Q: A leucine on one helix of the ribosomal processing cysteine protease Prp, from the Terrabacteria group, sits amid the site covered by an 85-residue minibinder.

The target's sequence is: MIKYEFKKVKTIVELTVSGHANYKKHGEDIVCASVSTALILSANLIERMGYIKHIELEVNDGYFYLKVHQSSEVVEQVLINLVETLIELEQQYPKYIKNQKEG

The starting binder's sequence is: SKTFKIFGEMKDAALNILDNFYNSKDSPAKAERKALKAIDKTFARLEKAVKKAAGQGDTEEDAKGGLAVVRATKRLVNPFITLLA

The two are predicted to dock like this:
């Protein structure tokens, strides 16, 4: 199961995503691939745009953590879209993706 | 699965479009127009590929998840082009 949790004050300031979907075996798990693609691309976009110093980021196998130190329009838009993507994926794969705040 | 491979292509294509935009020697307006056109063309192709994969052995569930990710990725990339132009 993939578990995600975000903290929103005025804007999204923290996101934690952990676990594995176990939908299918490694290399064929579209649920894991979907979440991983969204997370990694979002982090890469923030970095390429020059906003890496505005966030704290930790990425390990089965663990993604992002904390916002300084808000900006770019970081805000990326995180809004990322969280909306995770919510949509949870609706499609409710047995494999869960929002921790609801549980 | 075919949808899993499409995600690898999507990641590479999105990063390539951004690299081309950042390194463009065109005018800002021309670079923006080229990047937005590349995004539209690439993501339309990826959506069609995911829908086709459902008819070629991938499940309808995989197609729905794949479309969600393709569309969300397009939403993630667009602001970077428009904010930098």
């Amino acid at each position: 199961m993939i578990k995600y949790e975000f903290k929103k004050v005025k804007t999204i300031v923290e996101l934690t995503v952990s676990g594995h979907a176990n939908y299918k075996k490694h290399g064929e798990d579209i649920v894991c691939a979907s979440v991983s693609t969204a997370l990694i691309l979002s982090a890469n976009l923030i970095e390429r745009m020059g906003y890496i110093k505005h966030i704290e980021l930790e990425v390990n196998d089965g663990y993604f953590y992002l904390k916002v130190h300084q808000s900006s329009e770019v970081v805000e838009q990326v995180l809004i879209n990322l969280v909306e993507t995770l919510i949509e994926l949870e609706q499609q794969y409710p047995k494999y993706i869960k929002n921790q705040k609801e549980g | 699965s075919k949808t899993f491979k499409i995600f690898g292509e999507m990641k590479d294509a999105a990063l390539n479009i951004l690299d081309n935009f950042y390194n463009s020697k065109d005018s800002p307006a021309k670079a923006e127009r080229k990047a937005l056109k590349a995004i539209d063309k690439t993501f339309a192709r990826l959506e069609k590929a995911v829908k086709k994969a459902a008819g070629q052995g991938d499940t309808e569930e995989d197609a729905k998840g794949g479309l969600a990710v393709v569309r969300a990725t397009k939403r993630l990339v667009n602001p970077f082009i428009t904010l930098l132009a």

What kind of evidence is there on editing this binder?

A: Every structure and binding effect here is computed, so each is a presumably reasonable guess and not a measurement.

Q: Does a design with methionine in place of Asp62 and glutamine in place of Lys64, both on binder helix 3, outperform the start?

A: No, it is predicted to underperform. Asp62 forms a hydrogen bond with the target's Tyr23 and a salt bridge with its Lys24, which methionine cannot reproduce. That loss may matter, but the edited binder cannot be placed reliably, so its contacts are unknown.

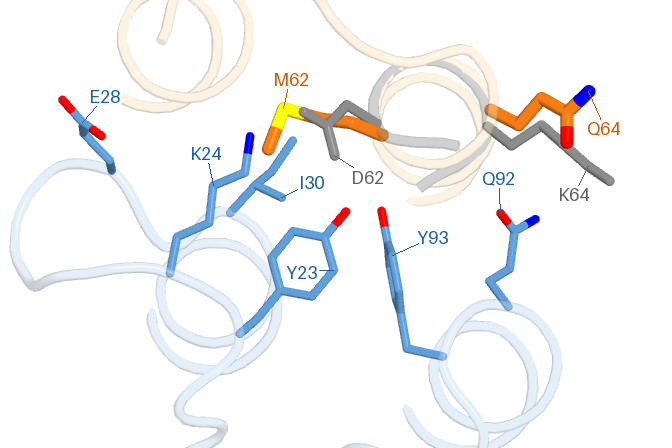
Methionine for Asp62 and glutamine for Lys64 are overlaid on the earlier pose near target Tyr23, Lys24 and Gln92, with old side chains gray, new ones orange and target residues blue. In every panel, a dashed line is a polar contact in that particular model; some don't hold up in repeat predictions, and the text doesn't count them.

Q: Does isoleucine in place of both Phe4 and Ala68 improve or worsen binding?

A: It greatly improves predicted binding. On helix 1, Phe4 meets the target's Gly27 and Ala33, whereas Ile4 nestles against Glu28, Ile30 and Ala33. On helix 3, Ala68 only grazes the target's Glu88, Leu89 and Gln92, while Ile68 rests against them. Branched hydrophobic side chains seem to fill these patches better, though the credit cannot be divided. Both edits carry forward in the best design so far.

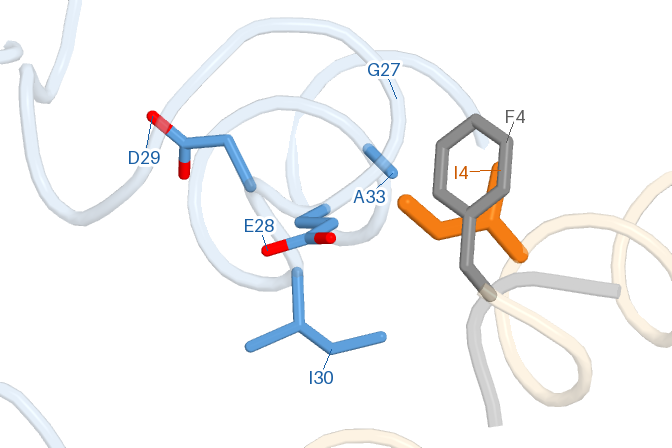
Isoleucine replaces Phe4 near target Glu28, Ile30 and Ala33.

Q: What follows from serine in place of Lys64 and tyrosine in place of Leu76?

A: Predicted binding is much reduced. Ser64 keeps the contact with the target's Gln92. Leu76, on helix 3, lies among the target's Leu41, Ser42, Leu45 and Val78. Tyrosine hydrogen-bonds to that serine but leaves Leu41, and its large polar ring may fit this mostly greasy hollow poorly.

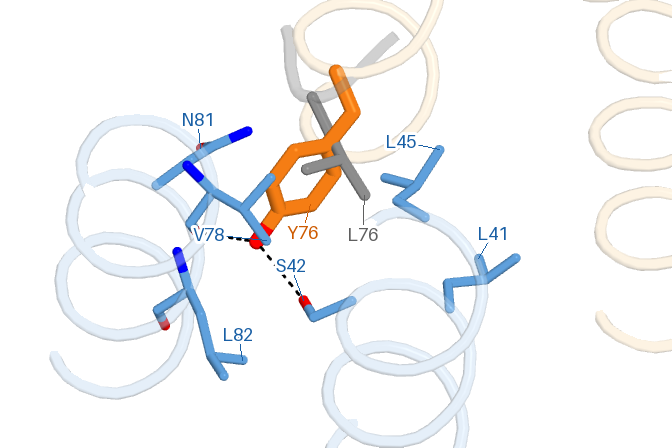
Tyrosine replaces Leu76 near target Leu41, Ser42 and Leu45.

Q: True or false: with tyrosine in place of Leu18 and arginine in place of Ile68, binding is weaker than for the best design so far.

A: True, it is predicted to be far weaker. Position 18, on helix 1, shifts from the target's Leu45 to its Arg48 and Met49. Arg68 hydrogen-bonds to the target's Gln92 but gives up Leu89, suggesting that lost hydrophobic contact outweighs the polar gain.

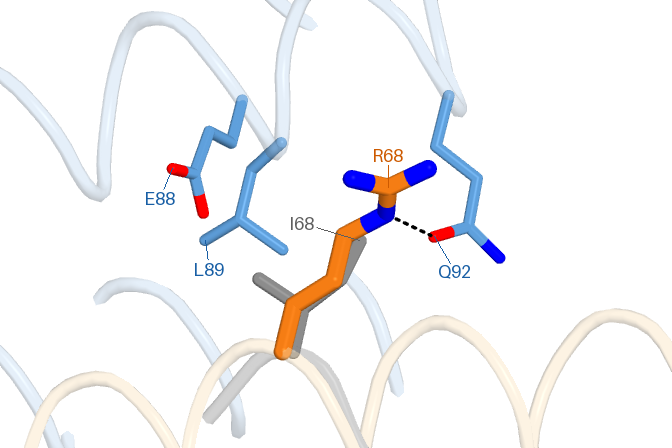
Arginine replaces Ile68 beside target Glu88, Leu89 and Gln92.

Q: Does lysine in place of Ile4, with leucine in place of Phe7, beat the best design so far?

A: No, it is expected to bind less well. Of isoleucine's partners, Lys4 retains only the target's Ala33. Phe7 spreads across the target's Ile30, Ala33, Ser34 and Thr37, which the smaller leucine hardly reaches. Both edits plausibly loosen helix 1.

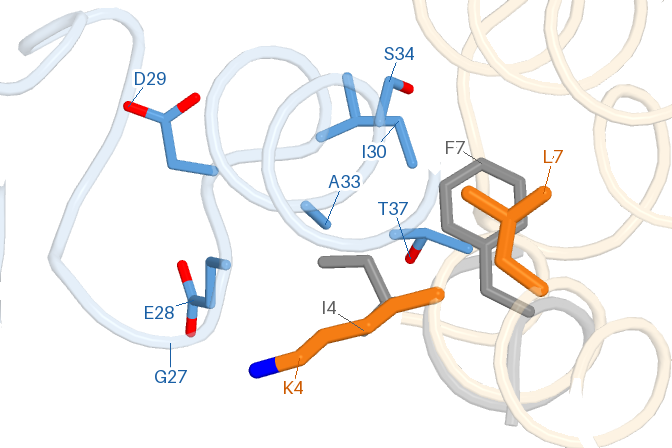
Lysine replaces Ile4 and leucine replaces Phe7 near target Ile30, Ala33 and Thr37.

Q: Do asparagine in place of Lys11 and serine in place of Lys64 help or hurt?

A: They hurt predicted binding. Either residue at position 11 only brushes the target, and Ser64 still meets the target's Gln92, so the local contacts explain little. Elsewhere, the binder's Leu18 and Leu84 lose the target's Leu45 and Val74, respectively.

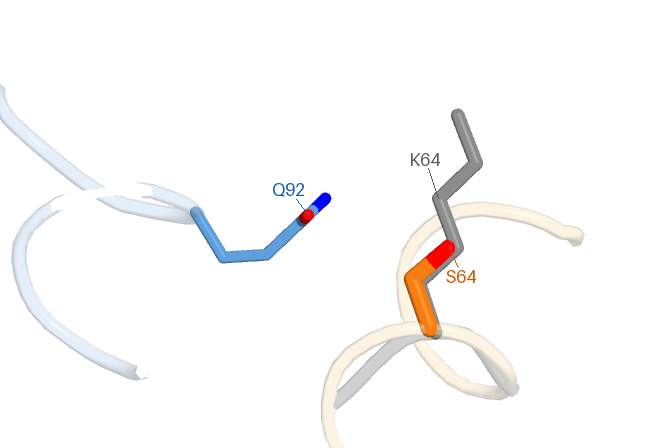
Serine replaces Lys64 beside target Gln92.

Q: How would you summarise glutamine in place of Ser1 with asparagine in place of Leu76?

A: Modelled binding is reduced. Gln1, at the binder's tip, gains contact with the target's Glu28. Asn76 hydrogen-bonds to the target's Ser42 and Asn81 but loses Leu41 and Val78. Polar groups must shed water to enter an interface, so those bonds may not repay the lost packing.

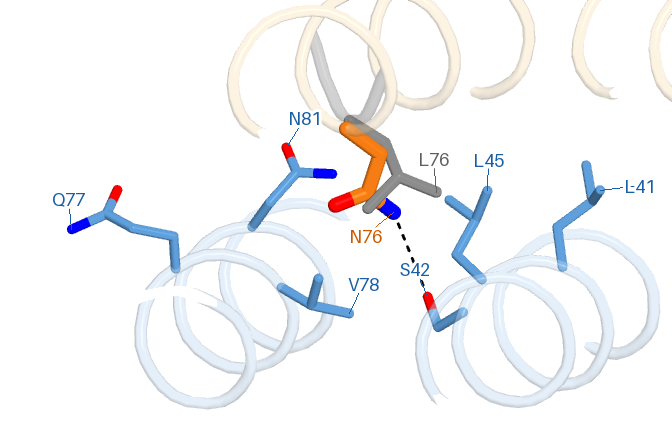
Asparagine replaces Leu76 near target Ser42, Leu45 and Asn81.

Q: Is it true that leucine in place of Phe7 and alanine in place of Gly65 weaken binding?

A: Yes, the prediction is weaker binding. Leu7 again falls short of the surface the aromatic ring covers. Ala65 touches the target's Tyr93 but lacks glycine's backbone hydrogen bond to it. Either change could be responsible.

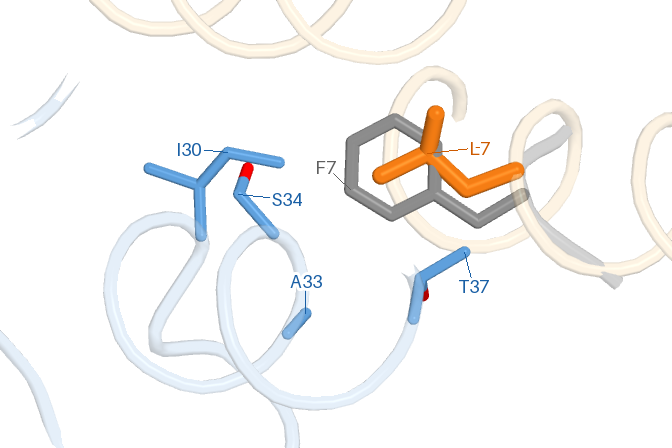
Leucine replaces Phe7 near target Ile30, Ala33, Ser34 and Thr37.

Q: Does lysine in place of Ile4, with tyrosine in place of Thr73, outperform the best design so far?

A: No, it is predicted to underperform badly. Lys4 loses isoleucine's contacts and merely skims the target's Gly27. On helix 3, Tyr73 keeps the target's Leu41 and adds Leu45, but the binder's Leu76 loses that same Leu41, perhaps through crowding.

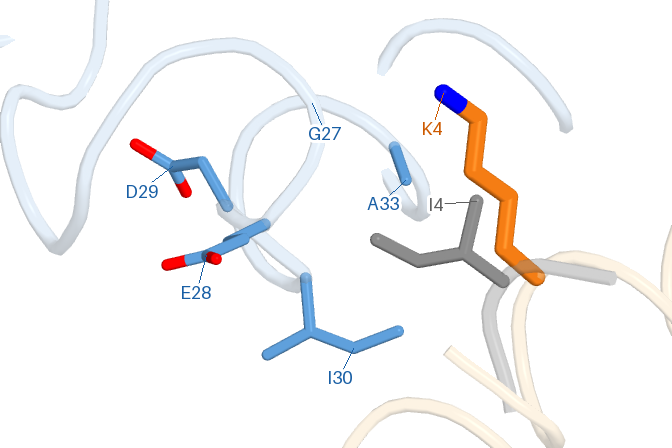
Lysine replaces Ile4 near target Gly27, Glu28 and Ile30.

Q: Is binding better or worse with glycine in place of Lys64 and leucine in place of Ala72?

A: Much worse, as modelled. Gly64 nearly lets go of the target's Gln92, and glycine tends to destabilise helices. Leu72, also on helix 3, keeps alanine's contacts with the target's Asn81 and Thr85, so its bulk gains no new partner.

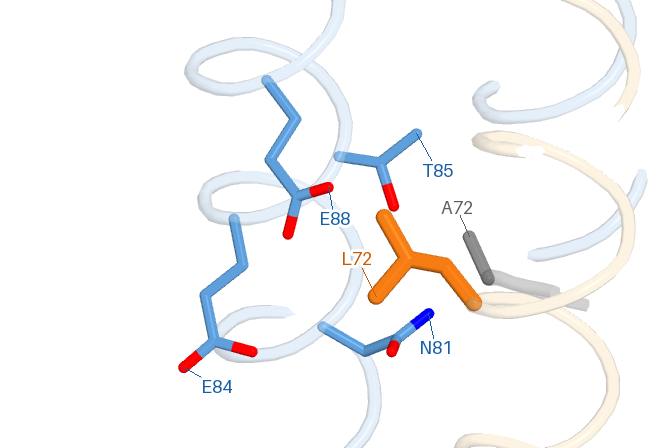
Leucine replaces Ala72 near target Asn81 and Thr85.

Q: What is the consequence of tryptophan in place of Ile4 and leucine in place of Val69?

A: Predicted binding is greatly reduced. Trp4 trades the target's Glu28 and Ile30 for Gly27 and Asp29. Leu69, on helix 3, trades the target's Leu89 for Ala38. Elsewhere, the binder's Phe7 and Leu84 lose the target's Thr37 and Met49, respectively. Both edited positions remain hydrophobic, so size and shape probably matter here too.

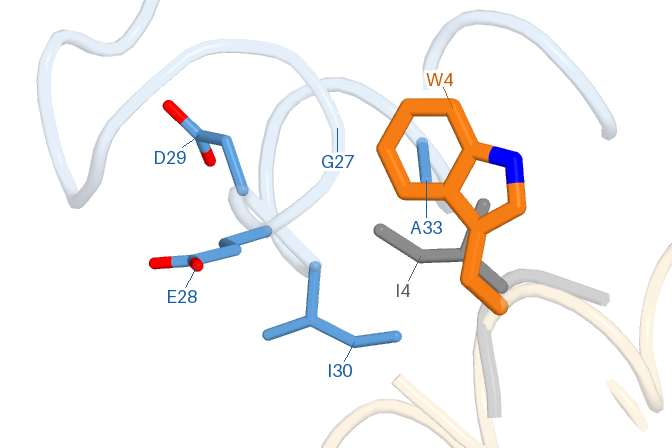
Tryptophan replaces Ile4 near target Gly27, Asp29 and Ala33.

Q: True or false: serine in place of Ile4 and phenylalanine in place of Glu61 loosen binding.

A: True, and the predicted loss is large. On helix 3, Phe61 preserves glutamate's contacts with the target's Tyr23 and Tyr93. Small, polar Ser4 scarcely reaches the target's Ile30 and Ala33, making it the more visible suspect.

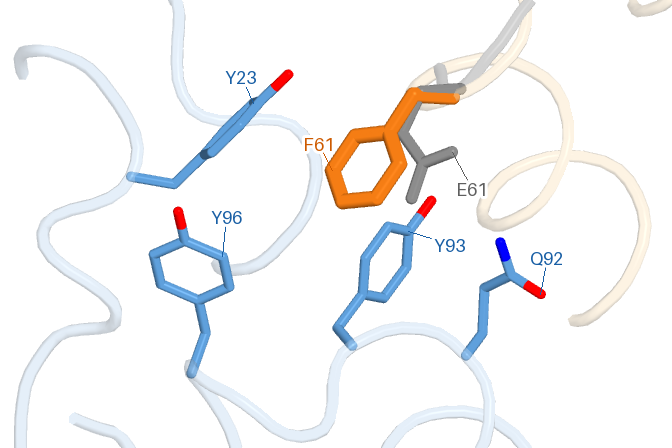
Phenylalanine replaces Glu61 near target Tyr23 and Tyr93.

Q: Does tyrosine in place of Gly66, with isoleucine in place of Leu83, beat the best design so far?

A: No, it falls far behind in the prediction. Gly66 has no consistent partner, and tyrosine only grazes the target's Ser34. Further along helix 3, Leu83 lies against the target's Glu73 and Val74, contacts that isoleucine largely forfeits. The design seems to add bulk while losing fit.

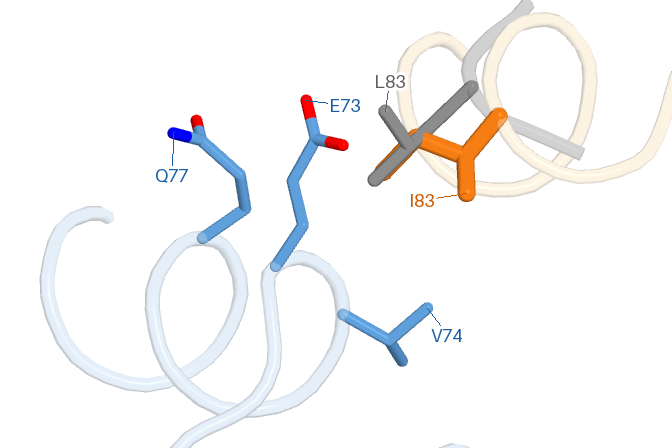
Isoleucine replaces Leu83 near target Glu73, Val74 and Gln77.

Q: Do glutamine in place of Lys64 and phenylalanine in place of Leu76 improve or worsen binding?

A: They worsen computed binding. Gln64 adds a hydrogen bond to the target's Gln92, while Phe76 exchanges the target's Leu41 and Ser42 for Asn81 and Leu82. Considering tyrosine and asparagine too, leucine appears the best fit, although no design changes it alone.

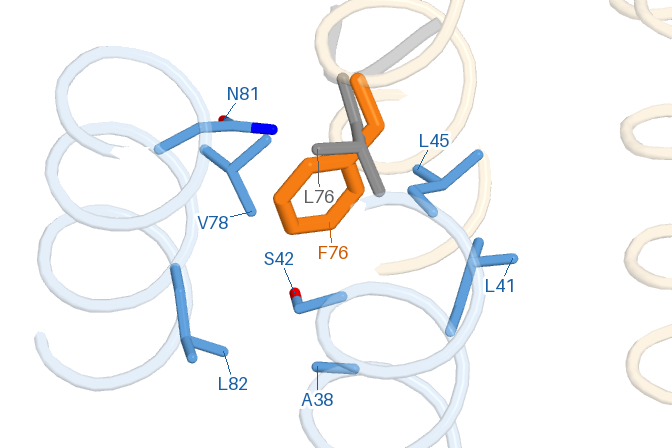
Phenylalanine replaces Leu76 near target Leu45, Val78 and Leu82.

Q: What happens with leucine in place of Ser1 and histidine in place of Phe7?

A: Expected binding drops sharply. Leu1 reaches the target's Glu28 and Ile30, but the binder's Ile4 loses them. His7 keeps only the target's Thr37, suggesting that a smaller, more polar ring is a poor substitute.

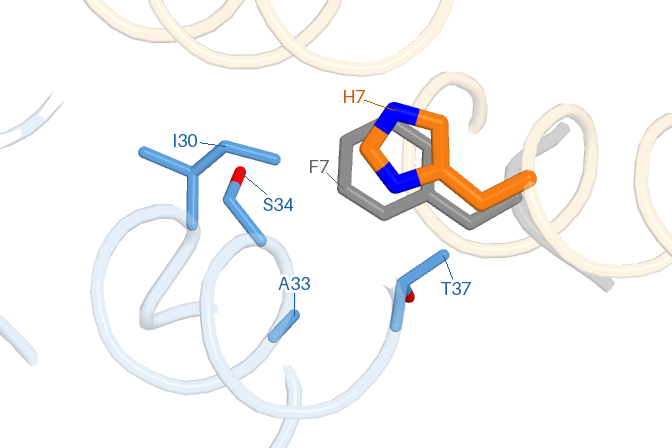
Histidine replaces Phe7 near target Ile30, Ala33 and Thr37.

Q: True or false: glycine in place of Ile4 and tyrosine in place of Lys11 weaken binding.

A: True, according to the prediction. Tyr11 settles against the target's Leu41 and hydrogen-bonds to its Asn44, residues that lysine only brushes. That apparently cannot offset removing the side chain at position 4, which leaves just a faint contact with the target's Ile30.

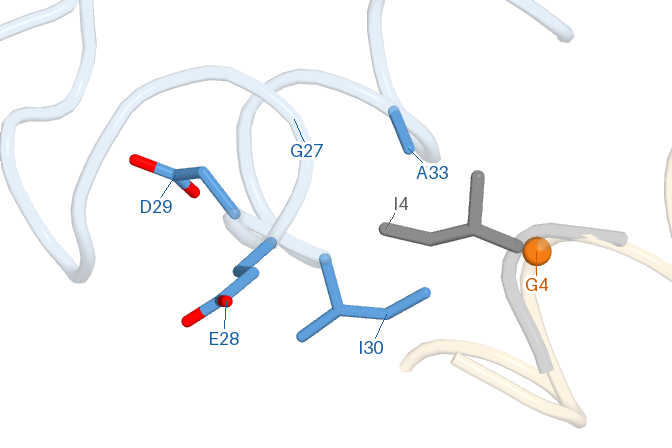
Glycine replaces Ile4 near target Glu28, Ile30 and Ala33.

Q: Does threonine in place of Pro79, with tyrosine in place of Leu83, outperform the best design so far?

A: Yes, it is predicted to bind better. Pro79 makes no lasting contact, whereas threonine lightly meets the target's Val74, Gln77 and Val78. Tyr83 keeps the target's Glu73 and Val74 and adds Gln77. The wider contact may help, as may removing a proline from helix 3. Both edits carry forward.

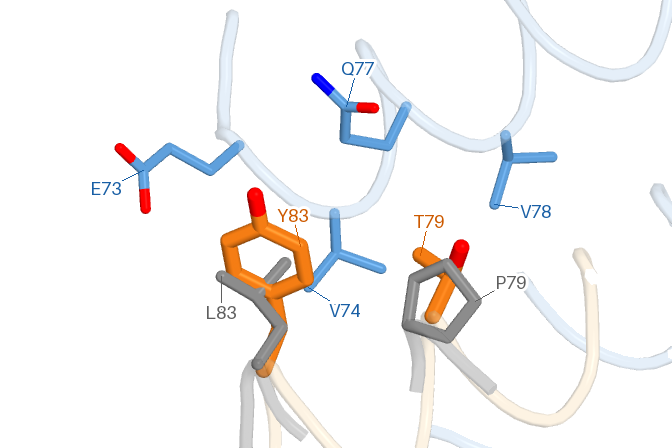
Threonine replaces Pro79 and tyrosine replaces Leu83 near target Glu73, Val74 and Gln77.

Q: Does leucine in place of both Phe80 and Tyr83 improve or worsen binding?

A: It improves predicted binding, and both edits stay. Leu80 retains the target's Leu45, Met49 and Val78 but drops Val74, and Leu83 drops the target's Gln77. Those losses do not explain a gain. The helices may settle differently, since the binder's Leu18 moves from the target's Leu45 to its Arg48 and Met49.

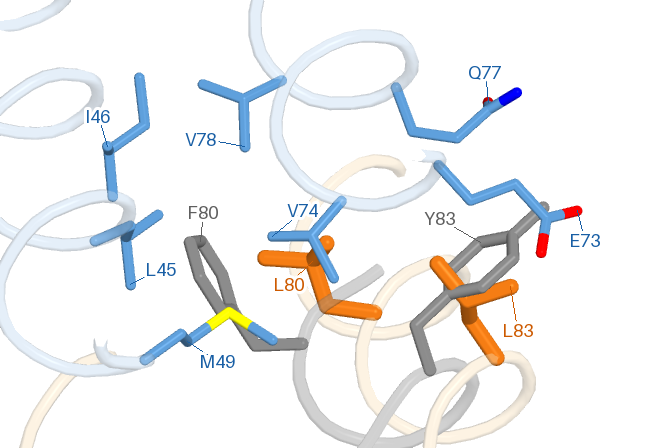
Leucines replace Phe80 and Tyr83 near target Leu45, Met49, Val74 and Val78.

Q: Which design is best overall?

A: The one with isoleucine in place of Phe4 and Ala68, threonine in place of Pro79 and leucine in place of Phe80. It is predicted to bind far better than the start.

Its sequence is: SKTIKIFGEMKDAALNILDNFYNSKDSPAKAERKALKAIDKTFARLEKAVKKAAGQGDTEEDAKGGLIVVRATKRLVNTLITLLA

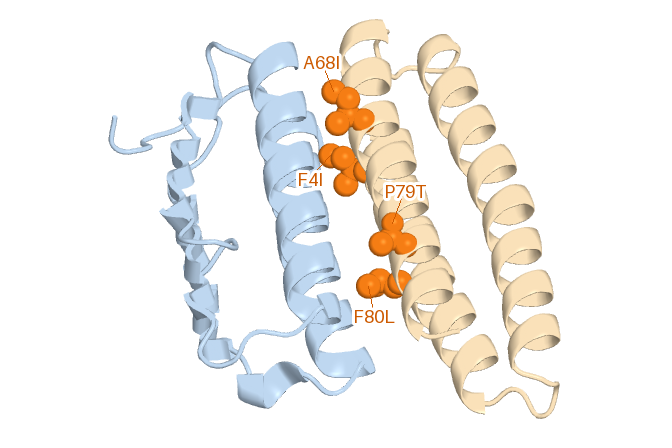
The final complex shows the target in pale blue and the binder in pale orange, with side chains that differ from the start as orange spheres.

Q: What does this target want from a binder?

A: The predictions favor closely fitted hydrophobic side chains on two helices, though paired edits leave individual contributions uncertain. On helix 1, that means branched Ile4 and aromatic Phe7 over the target's Ile30 and Ala33. On helix 3, it means Ile68 and Val69 beside the target's Leu89, leucines at 76 and 80 against its Leu45 and Val78, and Leu83 by its Val74, with threonine rather than proline at 79.

Around that core, the binder's Asp19, Asp62 and Arg75 form modelled salt bridges with the target's Arg48, Lys24 and Glu88, respectively. The predictions disfavor tiny, charged or oversized residues at binder position 4, smaller ones at 7, rings or polar groups at 76, and giving up hydrophobic contact to gain a hydrogen bond.